Antibody mutations at a helical face of an ESAT-6 protein

The target is an ESAT-6 protein from Chloroflexota, a member of a family of small helical proteins associated with type VII secretion. The site is a helical surface that mixes charged and polar side chains with aromatic and aliphatic ones.

Target sequence: MATTDEKFRALLQDLQELSNYLHGRGDKTRALSQQFAANAQRDASNREFDLNQSRMLDYQHHIWHEIGNKVDQLIKLYEKNN

Starting antibody Fv: VH: EVQLVESGGGLIQPGGSLRLSCVVSGFTLGKVKMSWIRQAPGKGLEWVSVIFDNGFINYADSVKGRFTISRDSSQNTLYLQMNSLRAEDTAVYYCAREKANDYAWGQGTLVTVSS VL: DIQMTQSPSPLSASVGDRVTITCQASQDIFQALNWYQQKPGKAPKLLIHDAIYSAAGVPSRFSGSGSGTDFTFTISSLQPEDIATYYCQQERLSPHTFGGGTKVEIK

The predicted pose of the binder on its target:
Amino acid sequence: MATTDEKFRALLQDLQELSNYLHGRGDKTRALSQQFAANAQRDASNREFDLNQSRMLDYQHHIWHEIGNKVDQLIKLYEKNN
Amino acid sequence: EVQLVESGGGLIQPGGSLRLSCVVSGFTLGKVKMSWIRQAPGKGLEWVSVIFDNGFINYADSVKGRFTISRDSSQNTLYLQMNSLRAEDTAVYYCAREKANDYAWGQGTLVTVSS
Amino acid sequence: DIQMTQSPSPLSASVGDRVTITCQASQDIFQALNWYQQKPGKAPKLLIHDAIYSAAGVPSRFSGSGSGTDFTFTISSLQPEDIATYYCQQERLSPHTFGGGTKVEIK
């Protein structure tokens, strides 16, 4: 049977996994934004759509990292004192 | 060109130990997420372990306490130390890199655990 | 652990057919789902990441959709070179479990 300390450490590990997922999603979204921007520069046939996708994805990647940063702050707060 | 090359597989008896190596080239190990995935002969894929760029590590329950993932960035090598091996650990072991939307896998190394 | 149920298990189709493979997660994984192609004797290749996004260099006939627990992978027009086993994988929470695989064969 897991102790209270063991349960708490398992929770911190799960939160770290969530943070890693959120920042990873941010990195992937940024890479996609850059791909759309590069395609818009290379190919005029769909340029306005590609530029809009690039800008939307750029905005989205910041949101992913902002949420990850909040999870990181919670992890830091509770991990530091234990 | 990104390459991942696994080595260290072979035939071992139950209870034995092996250390798998994954030597990488075309990128620097230590800023990207790396995983070990295995596949028993004729079976599906099974996730084994991960090490994130920030050093956070996790394992499948079936190997927790017996396997240890680690990396040596100076040698561009990812390791999987496998102890207390069981017949169920028989598989081809792949190392994999996840970087944004550009995943790369090695060709695998066979581990056979048999009496 | 999050269980991934993949269907159909084997699938037989003709060249040019639309092929659909589904993957169901035992709990909400948002969009943290990858699709892989594996040919005999080869390492898996990532086709779709985060449920709906194509990996670099992947032909446009491959697509993914879904979020939450229900996900779909589609080959719009099956080609002979698409004979392979396809796997889904969730990456929301460790262990990052795979589906059981779907072997696609030409009829």

The structures and binding outcomes here are all computational estimates, and none has been measured. Antibody residues carry H: or L: for the heavy or light chain and are numbered sequentially along each; unprefixed residues belong to the target. Each variant is made from, and compared with, the best design so far, called the baseline.

In the starting model, CDR-H2 lies against Gln13, Gln16, Glu17 and Asn20, and CDR-L3 hydrogen-bonds to Glu17. CDR-L1 meets Tyr21, Arg25 and Trp64, while CDR-L2 covers Arg25, Lys28 and Leu32.

L:F30Y leaves predicted affinity about the same. The CDR-L1 ring trades packing on Trp64 for packing on Tyr21. Elsewhere H:Asn58 gains a hydrogen bond to Glu17, while H:Phe52 loses Glu17 and L:Leu93 loses Asp14. These shifts seem to balance, and the baseline stays.

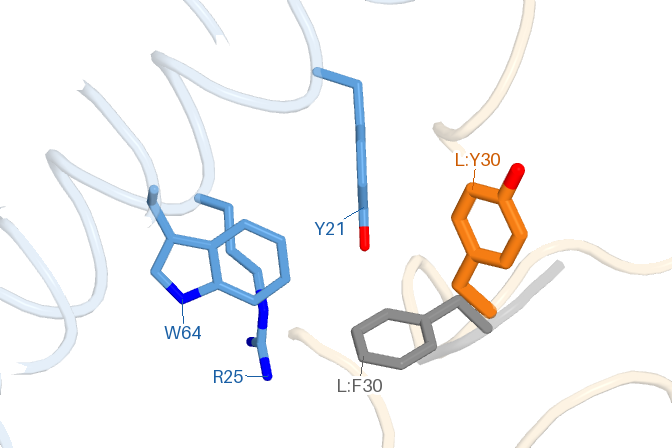
L:F30Y near Tyr21, Arg25 and Trp64, with the old side chain gray, the new one orange and target residues blue. These views use one predicted model apiece and draw its polar contacts as dashes; a bond that most other predictions lack is treated as absent in the text.

Combining L:Q31V and L:L93Y also makes little difference to predicted affinity. Valine cannot keep the hydrogen bond from L:Gln31 to Arg25, and the CDR-L3 tyrosine only grazes Glu17 where leucine packed on Asp14. H:Phe52 and H:Phe56 also lose their packing on Glu17. The contacts do not explain why these losses cost so little, and neither mutation is kept.

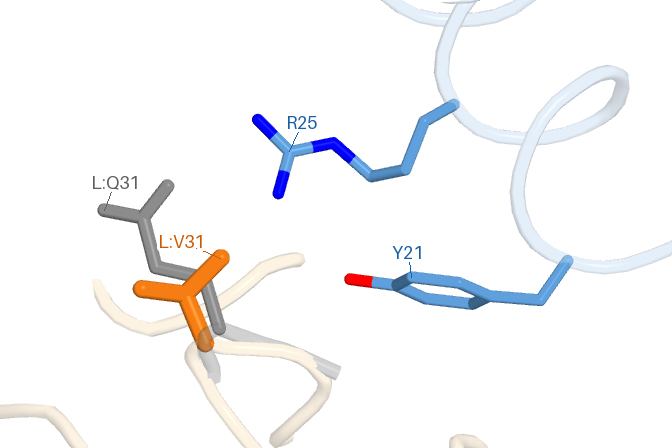
L:Q31V beside Tyr21 and Arg25.

With L:D50K and L:H96S, predicted affinity decreases sharply, and the antibody has no reliable placement on the target. L:Asp50 had packed against Arg25 and Lys28 and formed a salt bridge with the latter, so lysine would put a positive charge beside two others. Serine may also be too short to replace the hydrogen bond from L:His96 to Glu17. Either could be responsible.

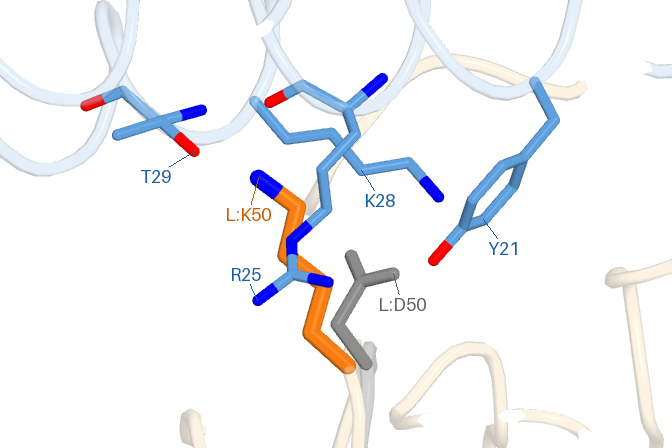
L:D50K overlaid on the earlier pose, with Tyr21, Arg25, Lys28 and Thr29.

H:F56N with L:S94R is expected to reduce affinity greatly, again leaving the pose uncertain. Asparagine gives up the broad ring that lay across Gln13, Gln16 and Glu17. Arginine might seem a natural partner for Glu17, but L:Ser94 already reaches it with a short hydroxyl side chain, so there may be no room for a long one.

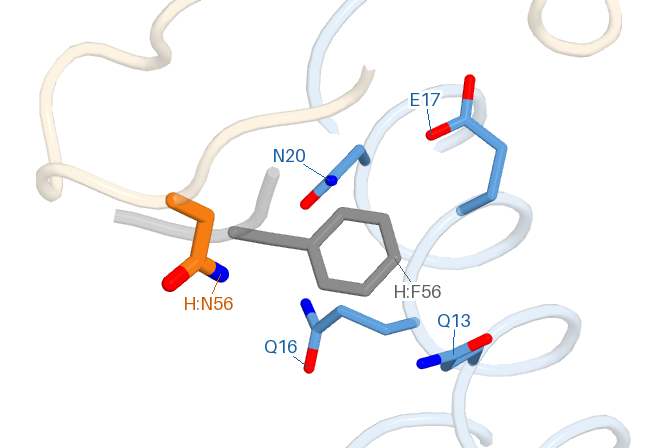
H:F56N beside Gln13, Gln16, Glu17 and Asn20.

Predicted affinity is far lower for H:F52T with H:F56S, and no dependable complex emerges. Together the two CDR-H2 rings covered Gln13, Gln16, Glu17 and Asn20. Even polar side chains offer flat amides and methylene groups to pack against, and small hydroxyl residues probably leave those surfaces uncovered.

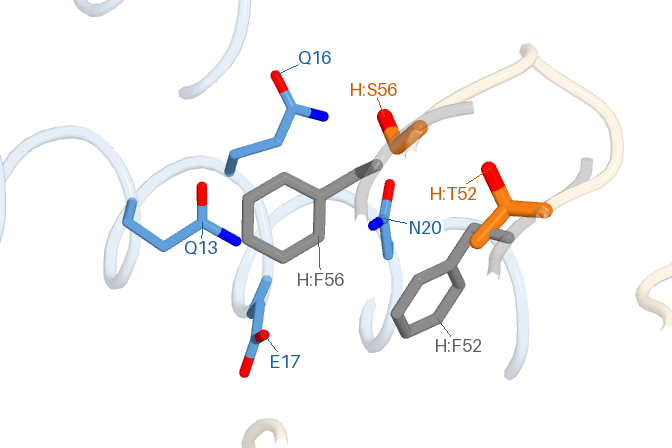
H:F56S and H:F52T facing Gln13, Gln16, Glu17 and Asn20.

L:Y53V with L:S94R brings a large decrease in predicted affinity and no convincing pose. Valine shortens the CDR-L2 side chain that packed on Leu32, and arginine again displaces the hydroxyl bonded to Glu17. Its presence in two such pairs makes L:S94R suspect, though neither isolates it. The starting design remains the baseline.

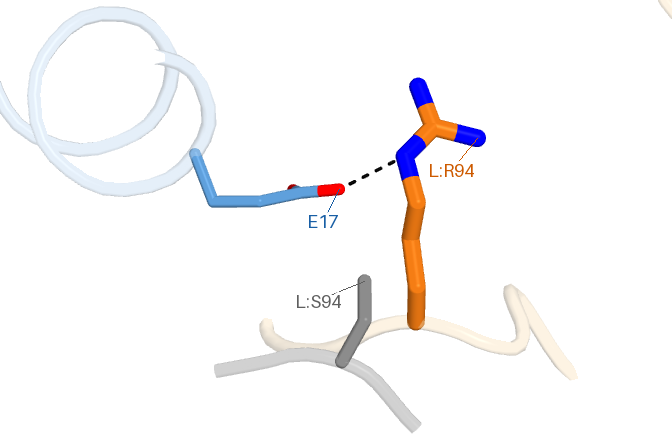
L:S94R next to Glu17.

H:F52W increases predicted affinity. Tryptophan packs on Glu17 and Asn20 just as phenylalanine did, so the gain presumably comes from a larger ring covering the same partners more fully. This variant becomes the baseline.

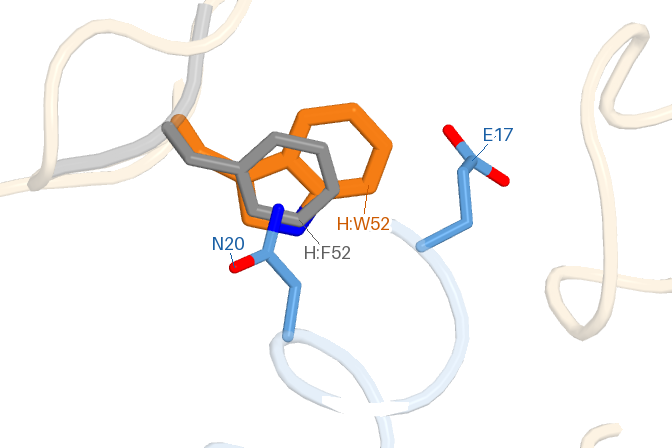
H:F52W against Glu17 and Asn20.

Predicted affinity is essentially unchanged by L:R92I. The CDR-L3 arginine packed on Leu18, and isoleucine packs on Tyr21 instead. This position appears to supply nonpolar contact without needing its charge. The mutation is not retained.

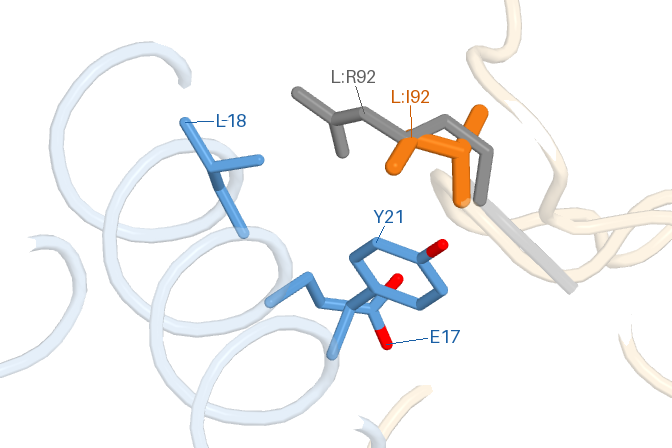
L:R92I among Glu17, Leu18 and Tyr21.

For H:E98P, predicted affinity decreases. The CDR-H3 glutamate formed a salt bridge with Lys28, whereas proline makes no persistent target contact, and L:His49 also loses its packing on Lys28. The cost could reflect the lost interactions, proline's constraint on the loop backbone, or both.

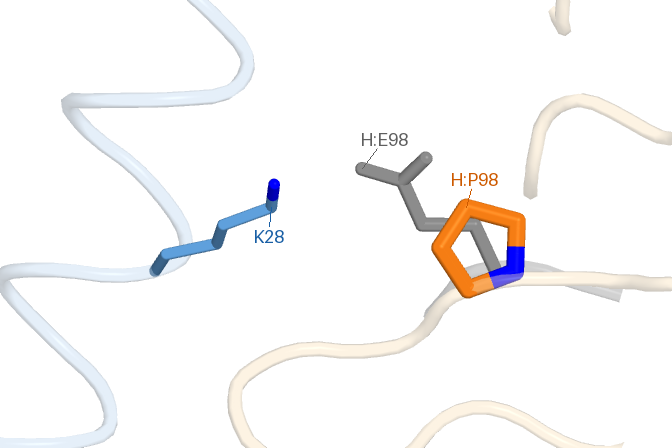
H:E98P near Lys28.

L:A32Q is expected to reduce affinity. Alanine simply packed on Tyr21; glutamine adds a hydrogen bond to it and packs on Arg25, while H:Ala100 and H:Asn101 gain bonds to Lys28. However, H:Trp52 loses Glu17, L:Gln31 loses its bond to Arg25, and L:His49 loses Lys28. The longer side chain may be shifting the interface at a net cost, so the baseline stays.

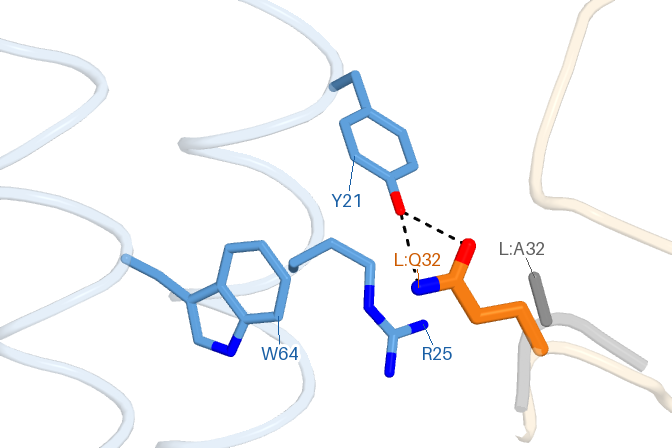
L:A32Q with Tyr21, Arg25 and Trp64, the old binder overlaid on the new pose.

With H:N58R and H:E98Q, predicted affinity is higher. The CDR-H2 asparagine only brushed Gln13 and Glu17, but arginine forms salt bridges with both Asp14 and Glu17, neighbors about one helical turn apart. H:Gln98 gives up the salt bridge to Lys28, while L:Asp50 gains packing on that lysine. The arginine is the likelier source of the gain, though it is not tested alone, and the bridge from H:Glu98 is evidently dispensable in this setting. Both mutations enter the baseline.

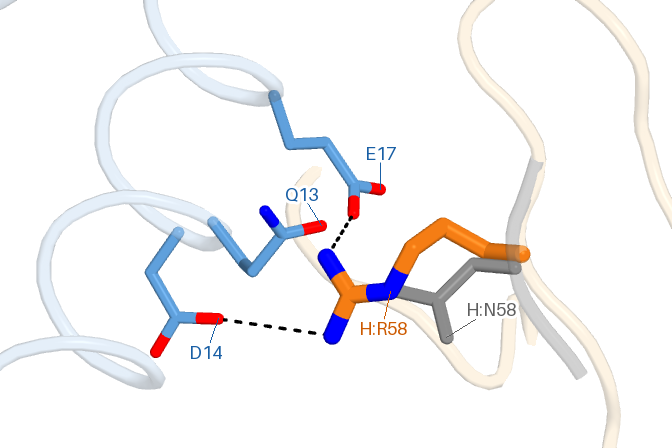
H:N58R with Gln13, Asp14 and Glu17.

H:A100S with H:Y103F has no appreciable effect on predicted affinity. In CDR-H3, alanine's packing on Asp27 gives way to glancing serine contacts with Asp27, Lys28 and Ala31, and phenylalanine loses the faint touch that tyrosine had on Lys28. These contacts seem to matter little here, and neither change is kept.

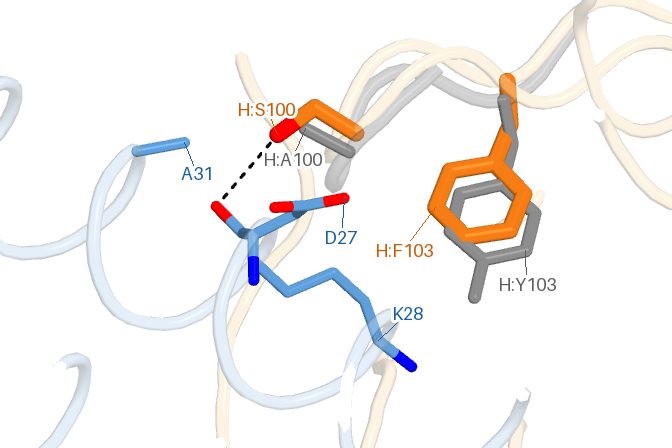
H:A100S and H:Y103F near Asp27, Lys28 and Ala31.

L:L93R leaves predicted affinity where it was. Packing on Asp14 becomes a salt bridge, and L:Asp50 gains another with Arg25. Asp14 already pairs with H:Arg58, so a second arginine may add too little to repay its desolvation. The baseline keeps leucine.

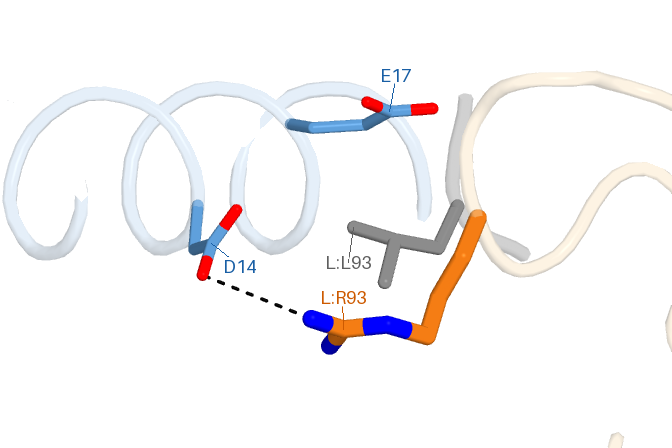
L:L93R beside Asp14 and Glu17.

Predicted affinity falls steeply with H:A100F and L:D50G. Phenylalanine packs on Lys28 and Ala31, where alanine touched Asp27. Glycine abandons the aspartate's contacts with Arg25 and Lys28, including the salt bridge, and H:Asn101 stops packing on Lys28. Removing the acid from this basic patch is a plausible cause, although the bulky ring could contribute.

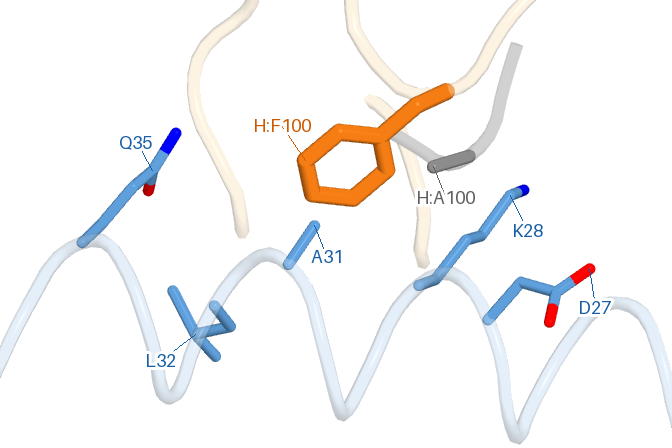
H:A100F with Asp27, Lys28, Ala31, Leu32 and Gln35.

L:F30Y with L:D50F is expected to reduce affinity severely, and the model cannot settle on a pose. L:Phe30 had been packing on Tyr21 and Trp64, and tyrosine there was neutral on an earlier baseline. That points toward L:D50F, which puts an uncharged ring where a carboxylate paired with Lys28.

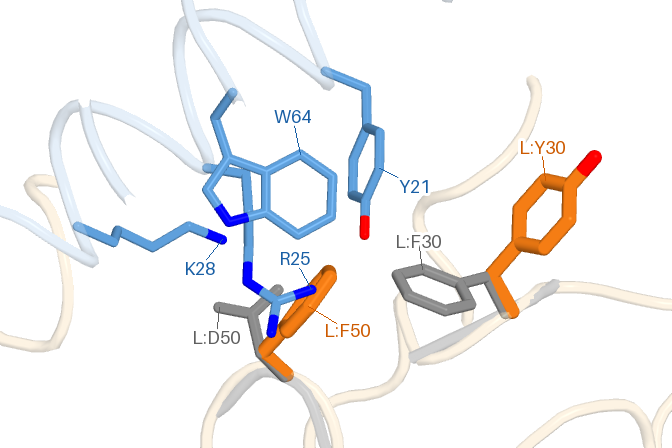
L:D50F and L:F30Y overlaid on the earlier pose, with Tyr21, Arg25, Lys28 and Trp64.

L:A32V with L:S94T is expected to enhance affinity. Valine keeps the packing on Tyr21 with a little more bulk. Threonine preserves serine's backbone and side-chain hydrogen bonds to Glu17 and adds packing, presumably through its methyl group. H:Phe56 gains Asn20, and H:Ala100 and H:Asn101 bond to Lys28, while L:Gln31 loses Arg25 and L:Asp50 stops packing on it. Modest enlargement seems to improve the fit, though the two contributions cannot be separated. This pair is carried forward.

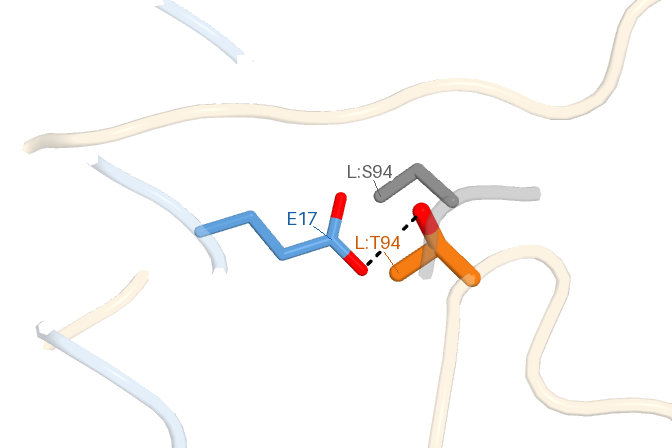
L:S94T against Glu17.

H:W52D lowers predicted affinity drastically and leaves no trustworthy pose. It removes the ring from Glu17 and Asn20 and would bring a negative charge close to the glutamate. Both effects fit the earlier preference for a large aromatic here.

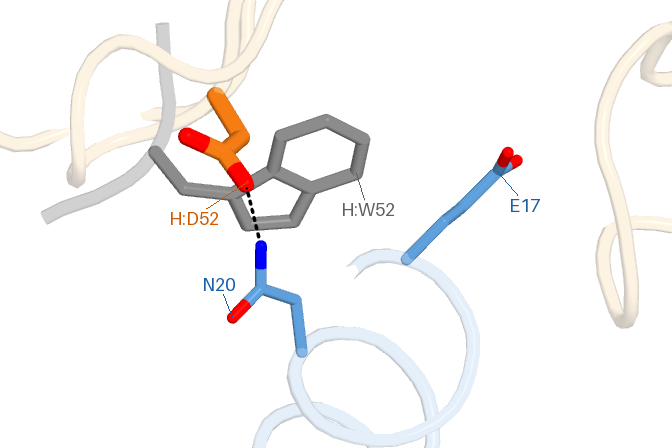
H:W52D facing Glu17 and Asn20.

With L:V32L and L:D50I, predicted affinity is much lower and the binding mode is unresolved. Isoleucine cannot replace the aspartate's salt bridges to Arg25 and Lys28, and leucine may be too long where valine met Tyr21. The baseline stands.

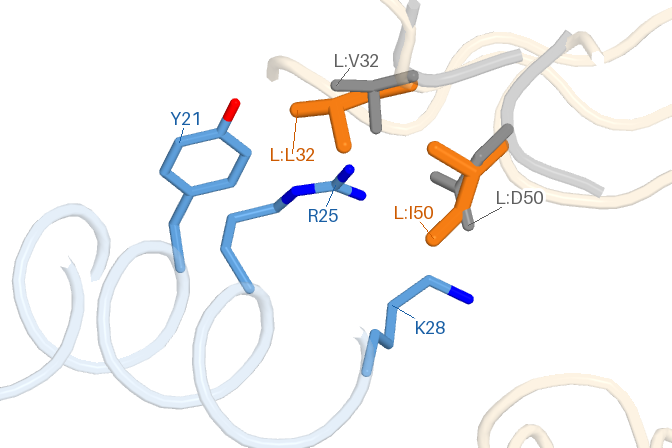
L:D50I and L:V32L overlaid on the earlier pose, with Tyr21, Arg25 and Lys28.

The best design overall carries H:F52W, H:N58R, H:E98Q, L:A32V and L:S94T. Its interface is confidently modelled, and its predicted affinity is far higher than that of the starting antibody.

Final sequence: VH: EVQLVESGGGLIQPGGSLRLSCVVSGFTLGKVKMSWIRQAPGKGLEWVSVIWDNGFIRYADSVKGRFTISRDSSQNTLYLQMNSLRAEDTAVYYCARQKANDYAWGQGTLVTVSS VL: DIQMTQSPSPLSASVGDRVTITCQASQDIFQVLNWYQQKPGKAPKLLIHDAIYSAAGVPSRFSGSGSGTDFTFTISSLQPEDIATYYCQQERLTPHTFGGGTKVEIK

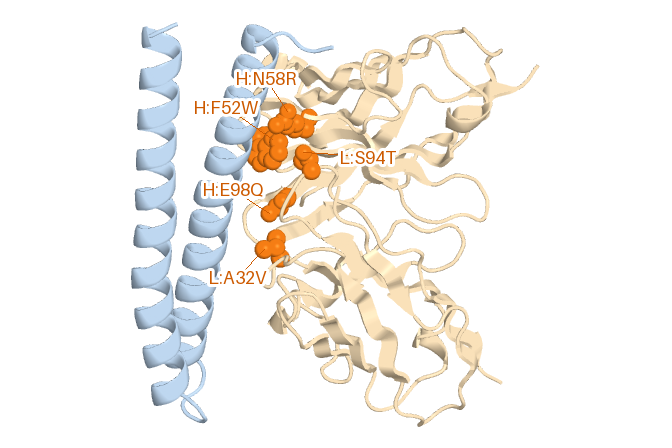
The final complex, with the target pale blue, the antibody pale orange and side chains that differ from the start as orange spheres.

The predictions favor a binder that combines aromatic cover with well-placed charges. Around Glu17, they favor tryptophan at H:52 and phenylalanine at H:56 over the stretch from Gln13 to Asn20, arginine at H:58 bridging Asp14 and Glu17, and a small hydroxyl residue at L:94, with threonine in the best design. Tyr21 appears to suit a compact nonpolar residue such as valine at L:32. The basic pair Arg25 and Lys28 favors aspartate at L:50: every replacement accompanies a large predicted loss, though always alongside a second mutation. In the final model, CDR-H3 also hydrogen-bonds to Lys28, and L:Tyr53 covers Leu32 and Phe36.

The same predictions argue against small or acidic replacements for the CDR-H2 rings, proline at H:98 and glutamine at L:32, and more tentatively against arginine at L:94. Positions L:30, L:31, L:92 and L:93 tolerate the changes tried without benefit, so an extra contact or salt bridge is not by itself a reason to expect higher affinity.